# Redesigning a minibinder against a flavodoxin domain

The target is a flavodoxin domain-containing protein from Actinomycetes.

Target sequence: MAVRRTDRLPEPSPHGDTDAMRILLTSSSRHGSTDEVGAAIAQELRAAGHDVDQSHPEDVTDVAGYDAFVLGSAVYMTRWTAEAIDFTQRFSESLHSHPVWAFSVGLSGLPKGKVSDPHRIGPVLLSIDPEDHATFPGRFNPAELSLRERSIARMGGASEGDFLDLDAVRAWADKIAQDLAAR

Starting binder: SELADALEEIVAQVDAAADEYKDIQENGGSQAAKDRVISKMMKLHKKLAKLIKKHLKANPGDEELEEWLGELQYLKNMRKMGYIPYFYFQ

Every structure and outcome here is a computer prediction, and none has been measured.

## 1. L44F, E64I and F89D

Binder E64, on helix 3, forms a salt bridge with target R148. L44 on helix 2 grazes target M155, and F89 in the tail grazes target L110.

All told, this mutant is predicted to bind far more weakly, so the starting design remains our reference, the best so far. The mutant finds no reliable placement. Losing the salt bridge may contribute, but the three swaps cannot be separated.

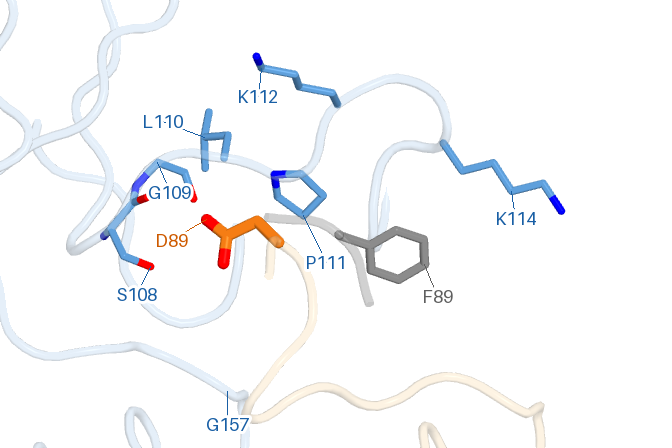
F89D overlaid on the earlier pose, with the old side chain gray, the new one orange, and target residues including L110 and P111 blue. The close-ups each come from a single predicted structure, whose polar contacts are dashed; the description keeps to bonds found in a majority of the models.

## 2. E8F and E71W

Binder E8, on helix 1, rests against target L147. E71, on helix 3, hydrogen-bonds to target Y76, pairs with target R148 and touches target M77 and I152.

The binder bearing these swaps falls far below the reference in the prediction. Its position becomes uncertain, plausibly because bulky tryptophan cannot reproduce glutamate's polar network.

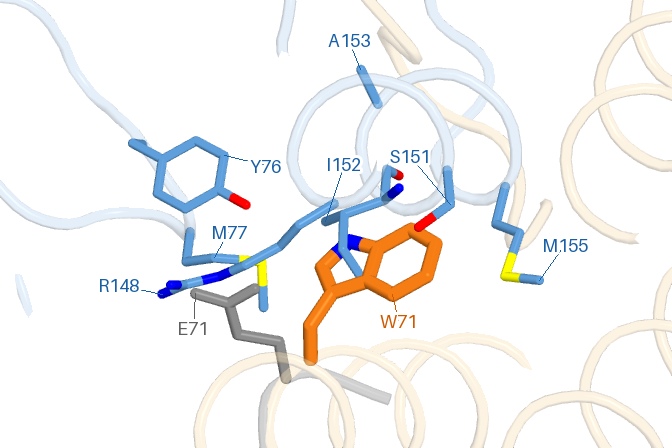
E71W overlaid on the earlier pose, near target Y76, M77 and R148.

## 3. E71T and L75V

Both swaps shorten helix 3 side chains: E71, which links target Y76 and R148, and L75, which covers target I152 and M155.

If we introduce them, we see looser predicted binding and keep the reference. T71 retains target I152 and hydrogen-bonds to target R120, while V75 reaches only target M155. Binder positions 67 and 71 both lose their salt bridges to target R148, a likely cost.

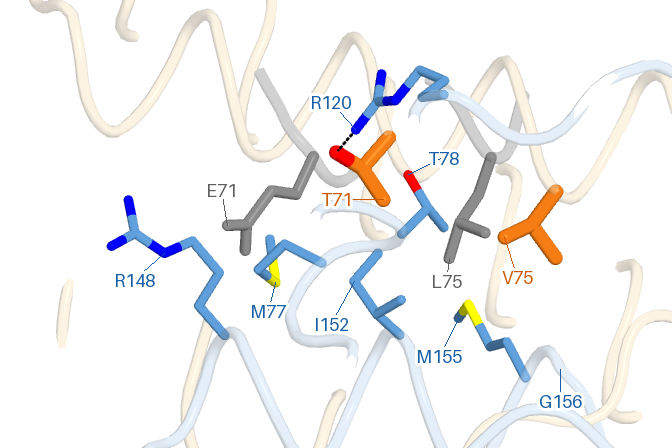
E71T and L75V with target R120, R148, I152 and M155.

## 4. L3F, F87D and Q90N

Binder L3 lies on helix 1, and F87 and Q90 lie in the tail. None touches the target consistently.

The predicted effect is positive, and this mutant becomes the reference. The new residues make no lasting contacts either, but the binder shifts: Q25 meets target L110 and Y74 hydrogen-bonds to target T78. The contacts do not reveal which swap helps.

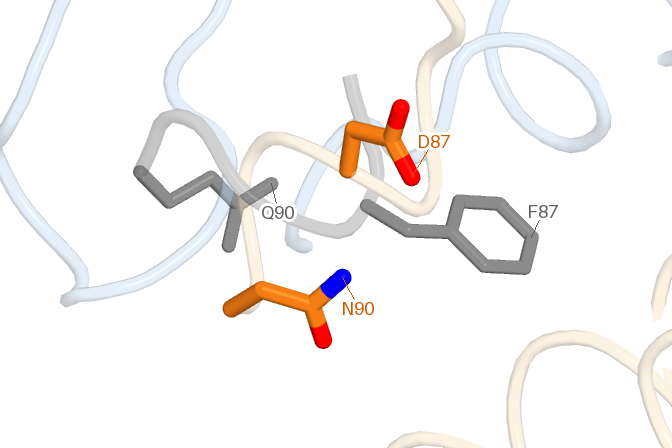
Q90N and F87D, with the old binder overlaid on the new pose.

## 5. W68H and L72W

On helix 3, W68 lies against target L147 and R148 and hydrogen-bonds to target S151. L72 touches target I152 and M155.

The modelled interface is far worse than that of the reference, which stays. No convincing arrangement emerges. Histidine may cover too little of the target helix, or tryptophan may crowd a space suited to leucine.

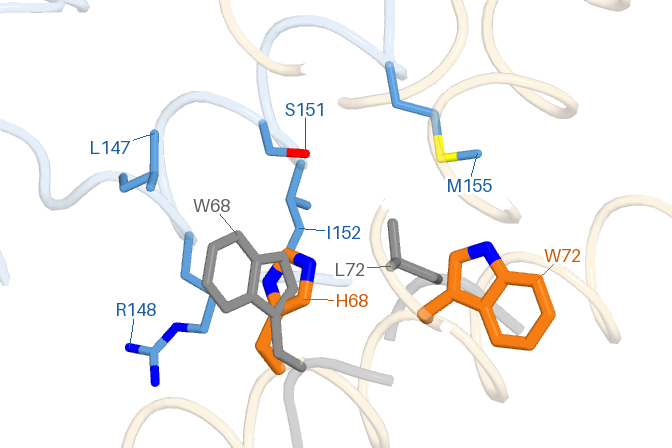
W68H and L72W with target L147, R148, S151, I152 and M155.

## 6. E71F and Y86M

Binder E71 still links target Y76 and R148, while Y86 in the tail has no regular partner.

Overall, the mutant is predicted to bind far more weakly and is dropped. The binder shifts, with F71 against target M77, T78 and I152, and M86 skimming the area around target G156. Nonpolar packing probably cannot repay the lost hydrogen bond and salt bridge.

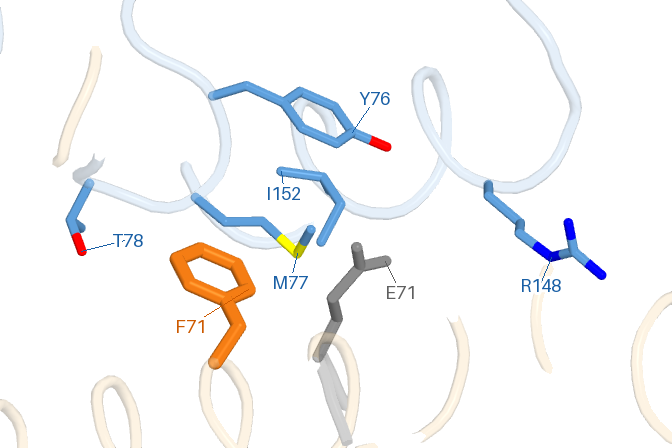
E71F with target Y76, M77, T78, R148 and I152.

## 7. K22E and K76Y

Binder K22, on helix 1, just reaches target K112, another positive residue. K76, on helix 3, has no stable target contact.

This binder outperforms the reference in the prediction and replaces it. E22 forms salt bridges with target K112 and R154, hydrogen-bonds to target S159 and touches target L110. Binder Y76 finds no partner, so the charge reversal is the likelier cause, though it is not tested alone.

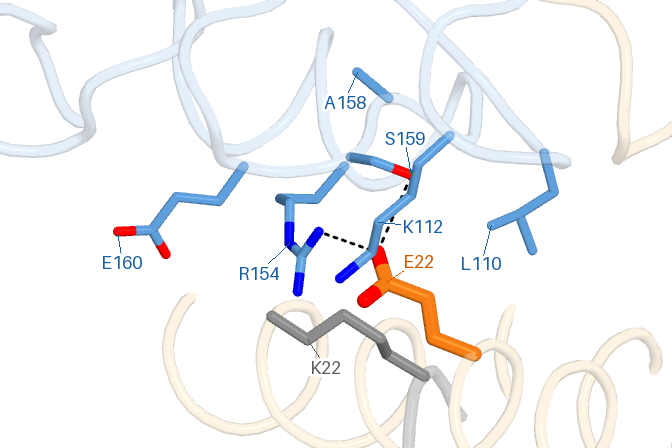
K22E with target L110, K112, R154 and S159.

## 8. E8I and R79W

Binder E8 touches target L147, and binder R79, on helix 3, hydrogen-bonds to the backbone of target M155 and G156.

With these swaps, we see roughly steady predicted binding, and the reference stands. I8 keeps its neighbour, while W79 disengages. The backbone bonds may be dispensable, or offset by a regained hydrogen bond from binder Y74 to target T78.

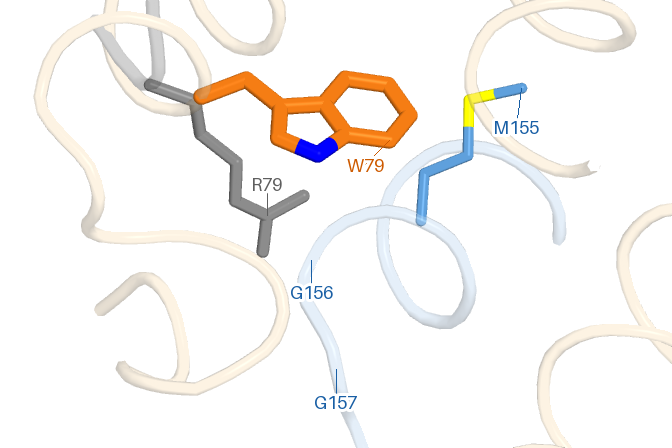
R79W with target M155, G156 and G157.

## 9. D19K and L75V

Binder D19, on helix 1, forms a salt bridge with target R154. L75 now sits against target M77 and I152.

The computed effect is strongly negative, and neither swap is kept. V75 retains both contacts, but K19 hardly reaches target R154, and the shifted binder loses the Y21 and Q25 contacts with target L110. Turning attraction into repulsion may displace helix 1.

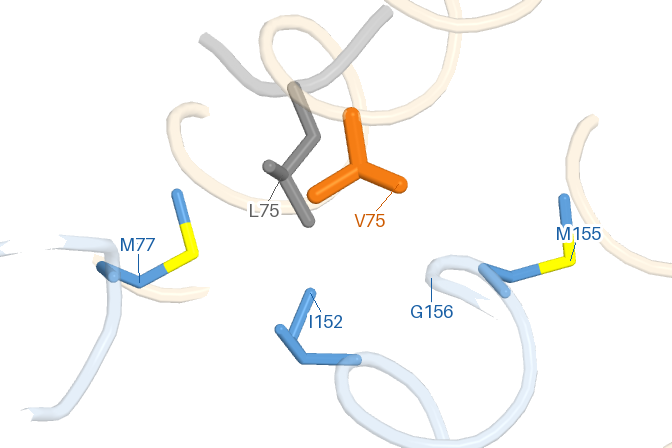
L75V with target M77, I152 and M155.

## 10. Y88F and N90R

Both tail residues touch target S116. Y88 hydrogen-bonds to the target backbone at D117 and H119, and N90 does so at target S116 and H119.

The predicted interface is about equal to that of the reference, which we keep. F88 moves to target T78, R90 only brushes target S116, and binder E26 gains target L110. The tail seems able to trade contacts cheaply.

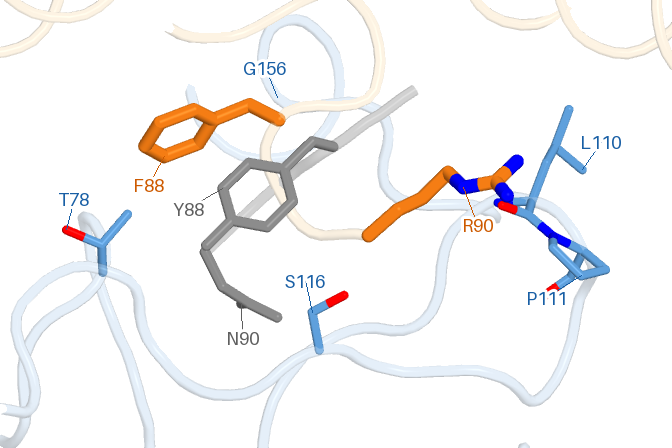
N90R and Y88F near target T78 and S116, with the old binder overlaid on the new pose.

## 11. L75V and M78L

On helix 3, L75 contacts target M77 and I152, and M78 contacts target H119.

On balance, this mutant is predicted to bind more weakly and is set aside. V75 touches only target M155, and L78 loses contact. All three mutants containing valine at 75 fare worse, suggesting it is too short or too poor a helix former, though it never appears alone.

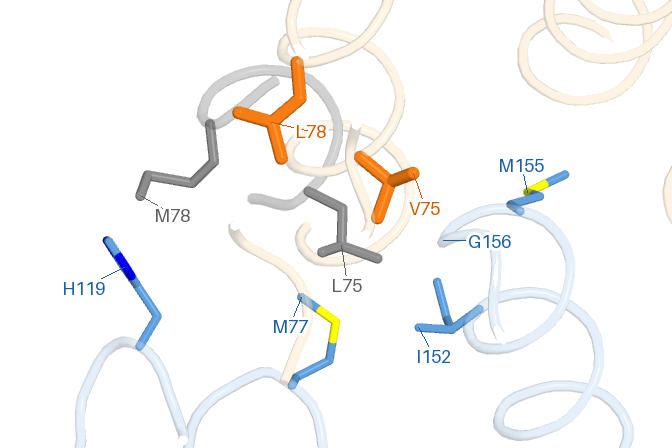
L75V and M78L with target M77, H119, I152 and M155.

## 12. L48T and Y74E

Binder L48, on helix 2, touches target M155. Y74, on helix 3, leans on target M77 and hydrogen-bonds to target R120.

The binder bearing both is predicted to perform much like the reference, which remains. T48 largely withdraws, while E74 keeps target M77 and forms salt bridges with target R79 and R120. New charge pairs may balance lost packing.

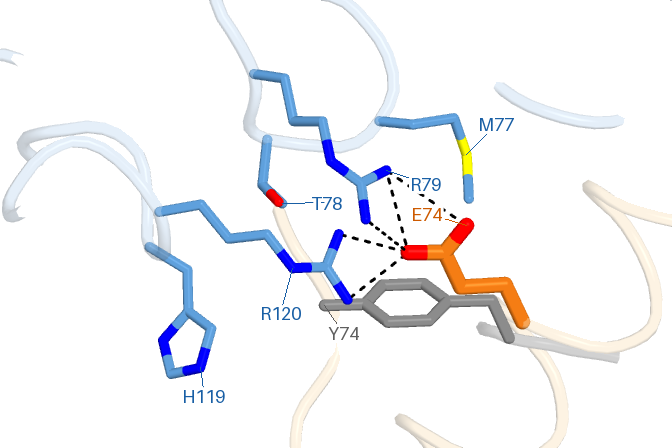
Y74E with target M77, R79 and R120.

## 13. W68F and D87F

Binder W68 covers target L147 and R148 and hydrogen-bonds to target S151. D87, in the tail, grazes target G109 and L110.

If we make these swaps, we see much looser predicted binding, so we discard them. F68 still packs against the target helix but lacks the hydrogen bond, and F87 settles on target M77, I152 and G156. The binder shifts and helix 1 loses contacts, which may outweigh the added packing.

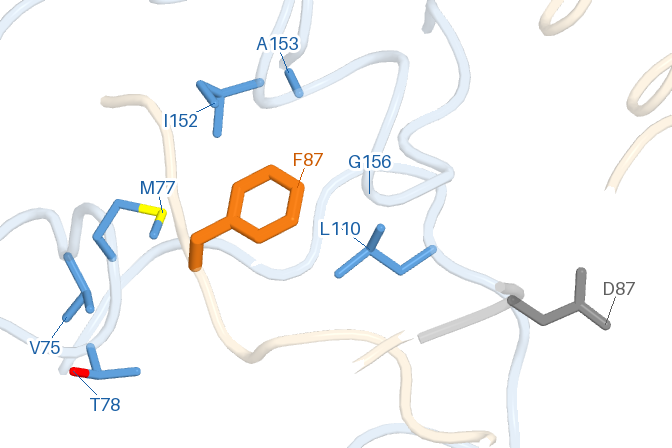
D87F near target M77, I152 and G156, with the old binder overlaid on the new pose.

## 14. V11A and Y88H

Binder V11, on helix 1, touches target L147 and R150. Y88 contacts target S116 and the nearby backbone.

The predicted effect is about neutral, leaving the reference unchanged. A11 keeps only target L147, while H88 hydrogen-bonds to target L110, K114 and S116. Binder N90 loses two hydrogen bonds, so gains and losses perhaps cancel.

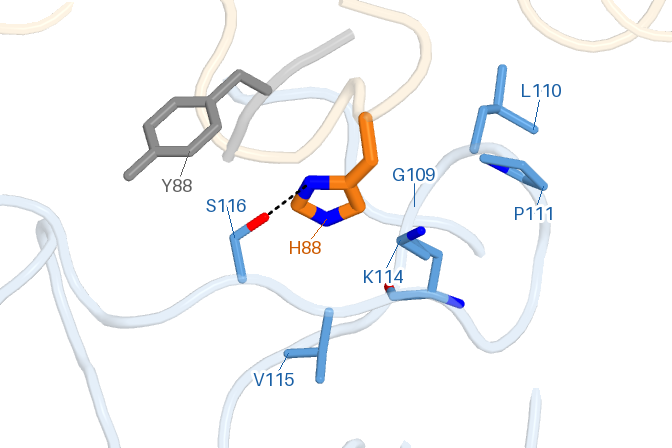
Y88H near target L110, K114 and S116, with the old binder overlaid on the new pose.

## 15. E64R, W68R and E71L

All three original helix 3 residues touch target R148, with E71 supplying a salt bridge.

The computed interface is far poorer than that of the reference, which holds. The mutant has no dependable docking position. Placing two arginines near target R148 while removing its acidic partner probably creates repulsion.

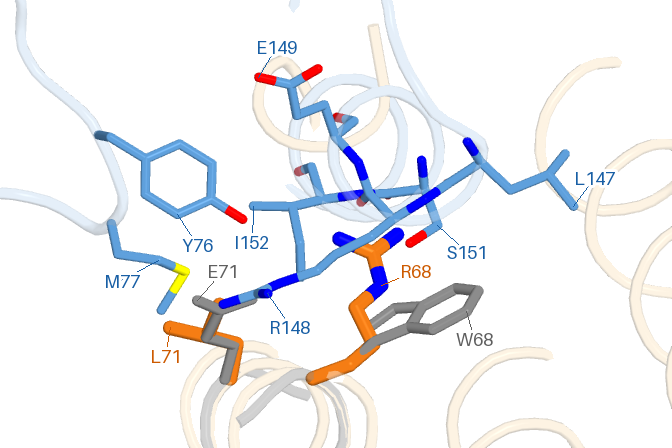
E71L and W68R overlaid on the earlier pose, near target Y76, R148 and S151.

## 16. W68D and Y86L

Binder W68 engages target L147, R148 and S151, while Y86 lightly contacts target R154 through G157.

All told, the mutant is predicted to bind far more weakly and is not kept. D68 gains a salt bridge to target R148, but binder E67 loses its own, and E71 releases target Y76. L86 stays peripheral. A complementary charge apparently cannot replace tryptophan's broad ring and hydrogen bond.

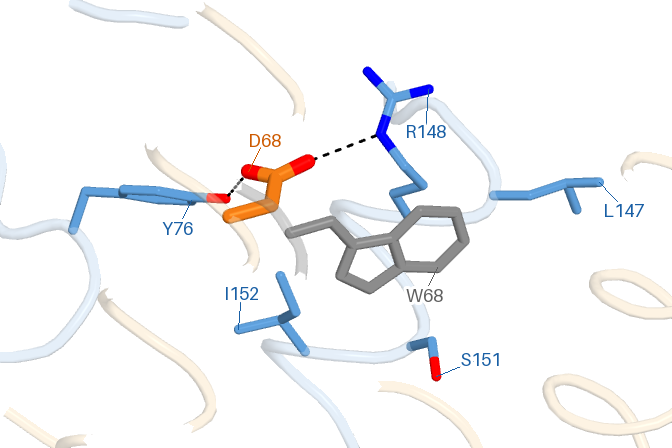
W68D with target Y76, L147, R148 and S151.

## 17. D15A and H45N

Binder D15, on helix 1, forms salt bridges with target R150 and R154. H45, on helix 2, touches target M155.

This binder is predicted to outperform the reference, and both swaps are kept. A15 scarcely reaches target R154, N45 retains target M155, and binder Y86 gains a hydrogen bond to the backbone of target R154. Exposed salt bridges often contribute little, but the contacts do not clearly explain the gain.

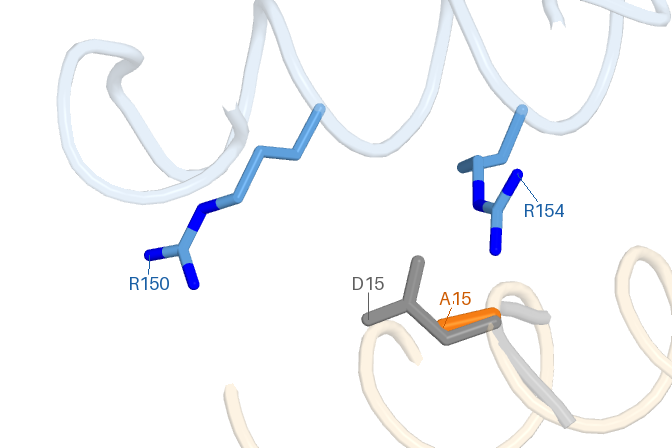
D15A with target R150 and R154.

## What this target wants from a binder

The best design is mutant 17, carrying L3F, D15A, K22E, H45N, K76Y, F87D and Q90N. Its interface is confidently modelled, and its predicted binding is far better than the starting design's.

Final sequence: SEFADALEEIVAQVAAAADEYEDIQENGGSQAAKDRVISKMMKLNKKLAKLIKKHLKANPGDEELEEWLGELQYLYNMRKMGYIPYDYFN

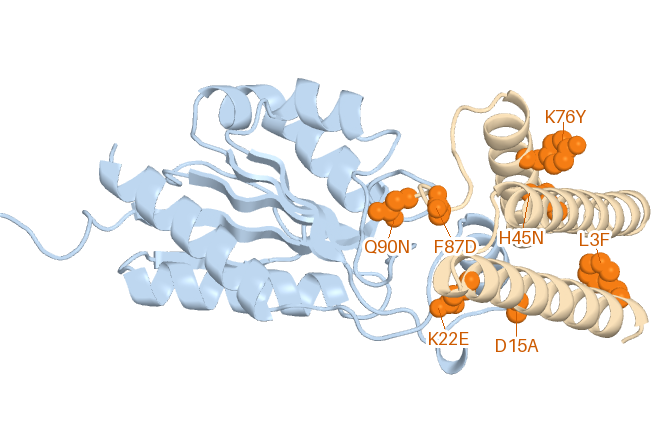
The final complex, with the target pale blue, the binder pale orange and the changed side chains as orange spheres.

The predictions favor a helix 3 built around tryptophan at 68, against target L147, R148 and S151, and glutamate at 71, linking target Y76 and R148. Every mutant replacing either fares worse, although each also carries other swaps. With the same caveat, leucine is favored at 72 and 75, near target I152 and M155.

On helix 1, they favor acidic residues at 19 and 22, near target R154 and K112, with Y21 and Q25 against target L110. Individual pairings can change: in the final model, binder E26 holds the salt bridge to target K112, while E22 touches target L110. Binder positions 11, 15, 45, 48, 74, 79, 88 and 90 tolerate the swaps tried.

The predictions argue against positive charges facing target R148 or R154, and against exchanging the polar network of binder E71 for hydrophobic bulk.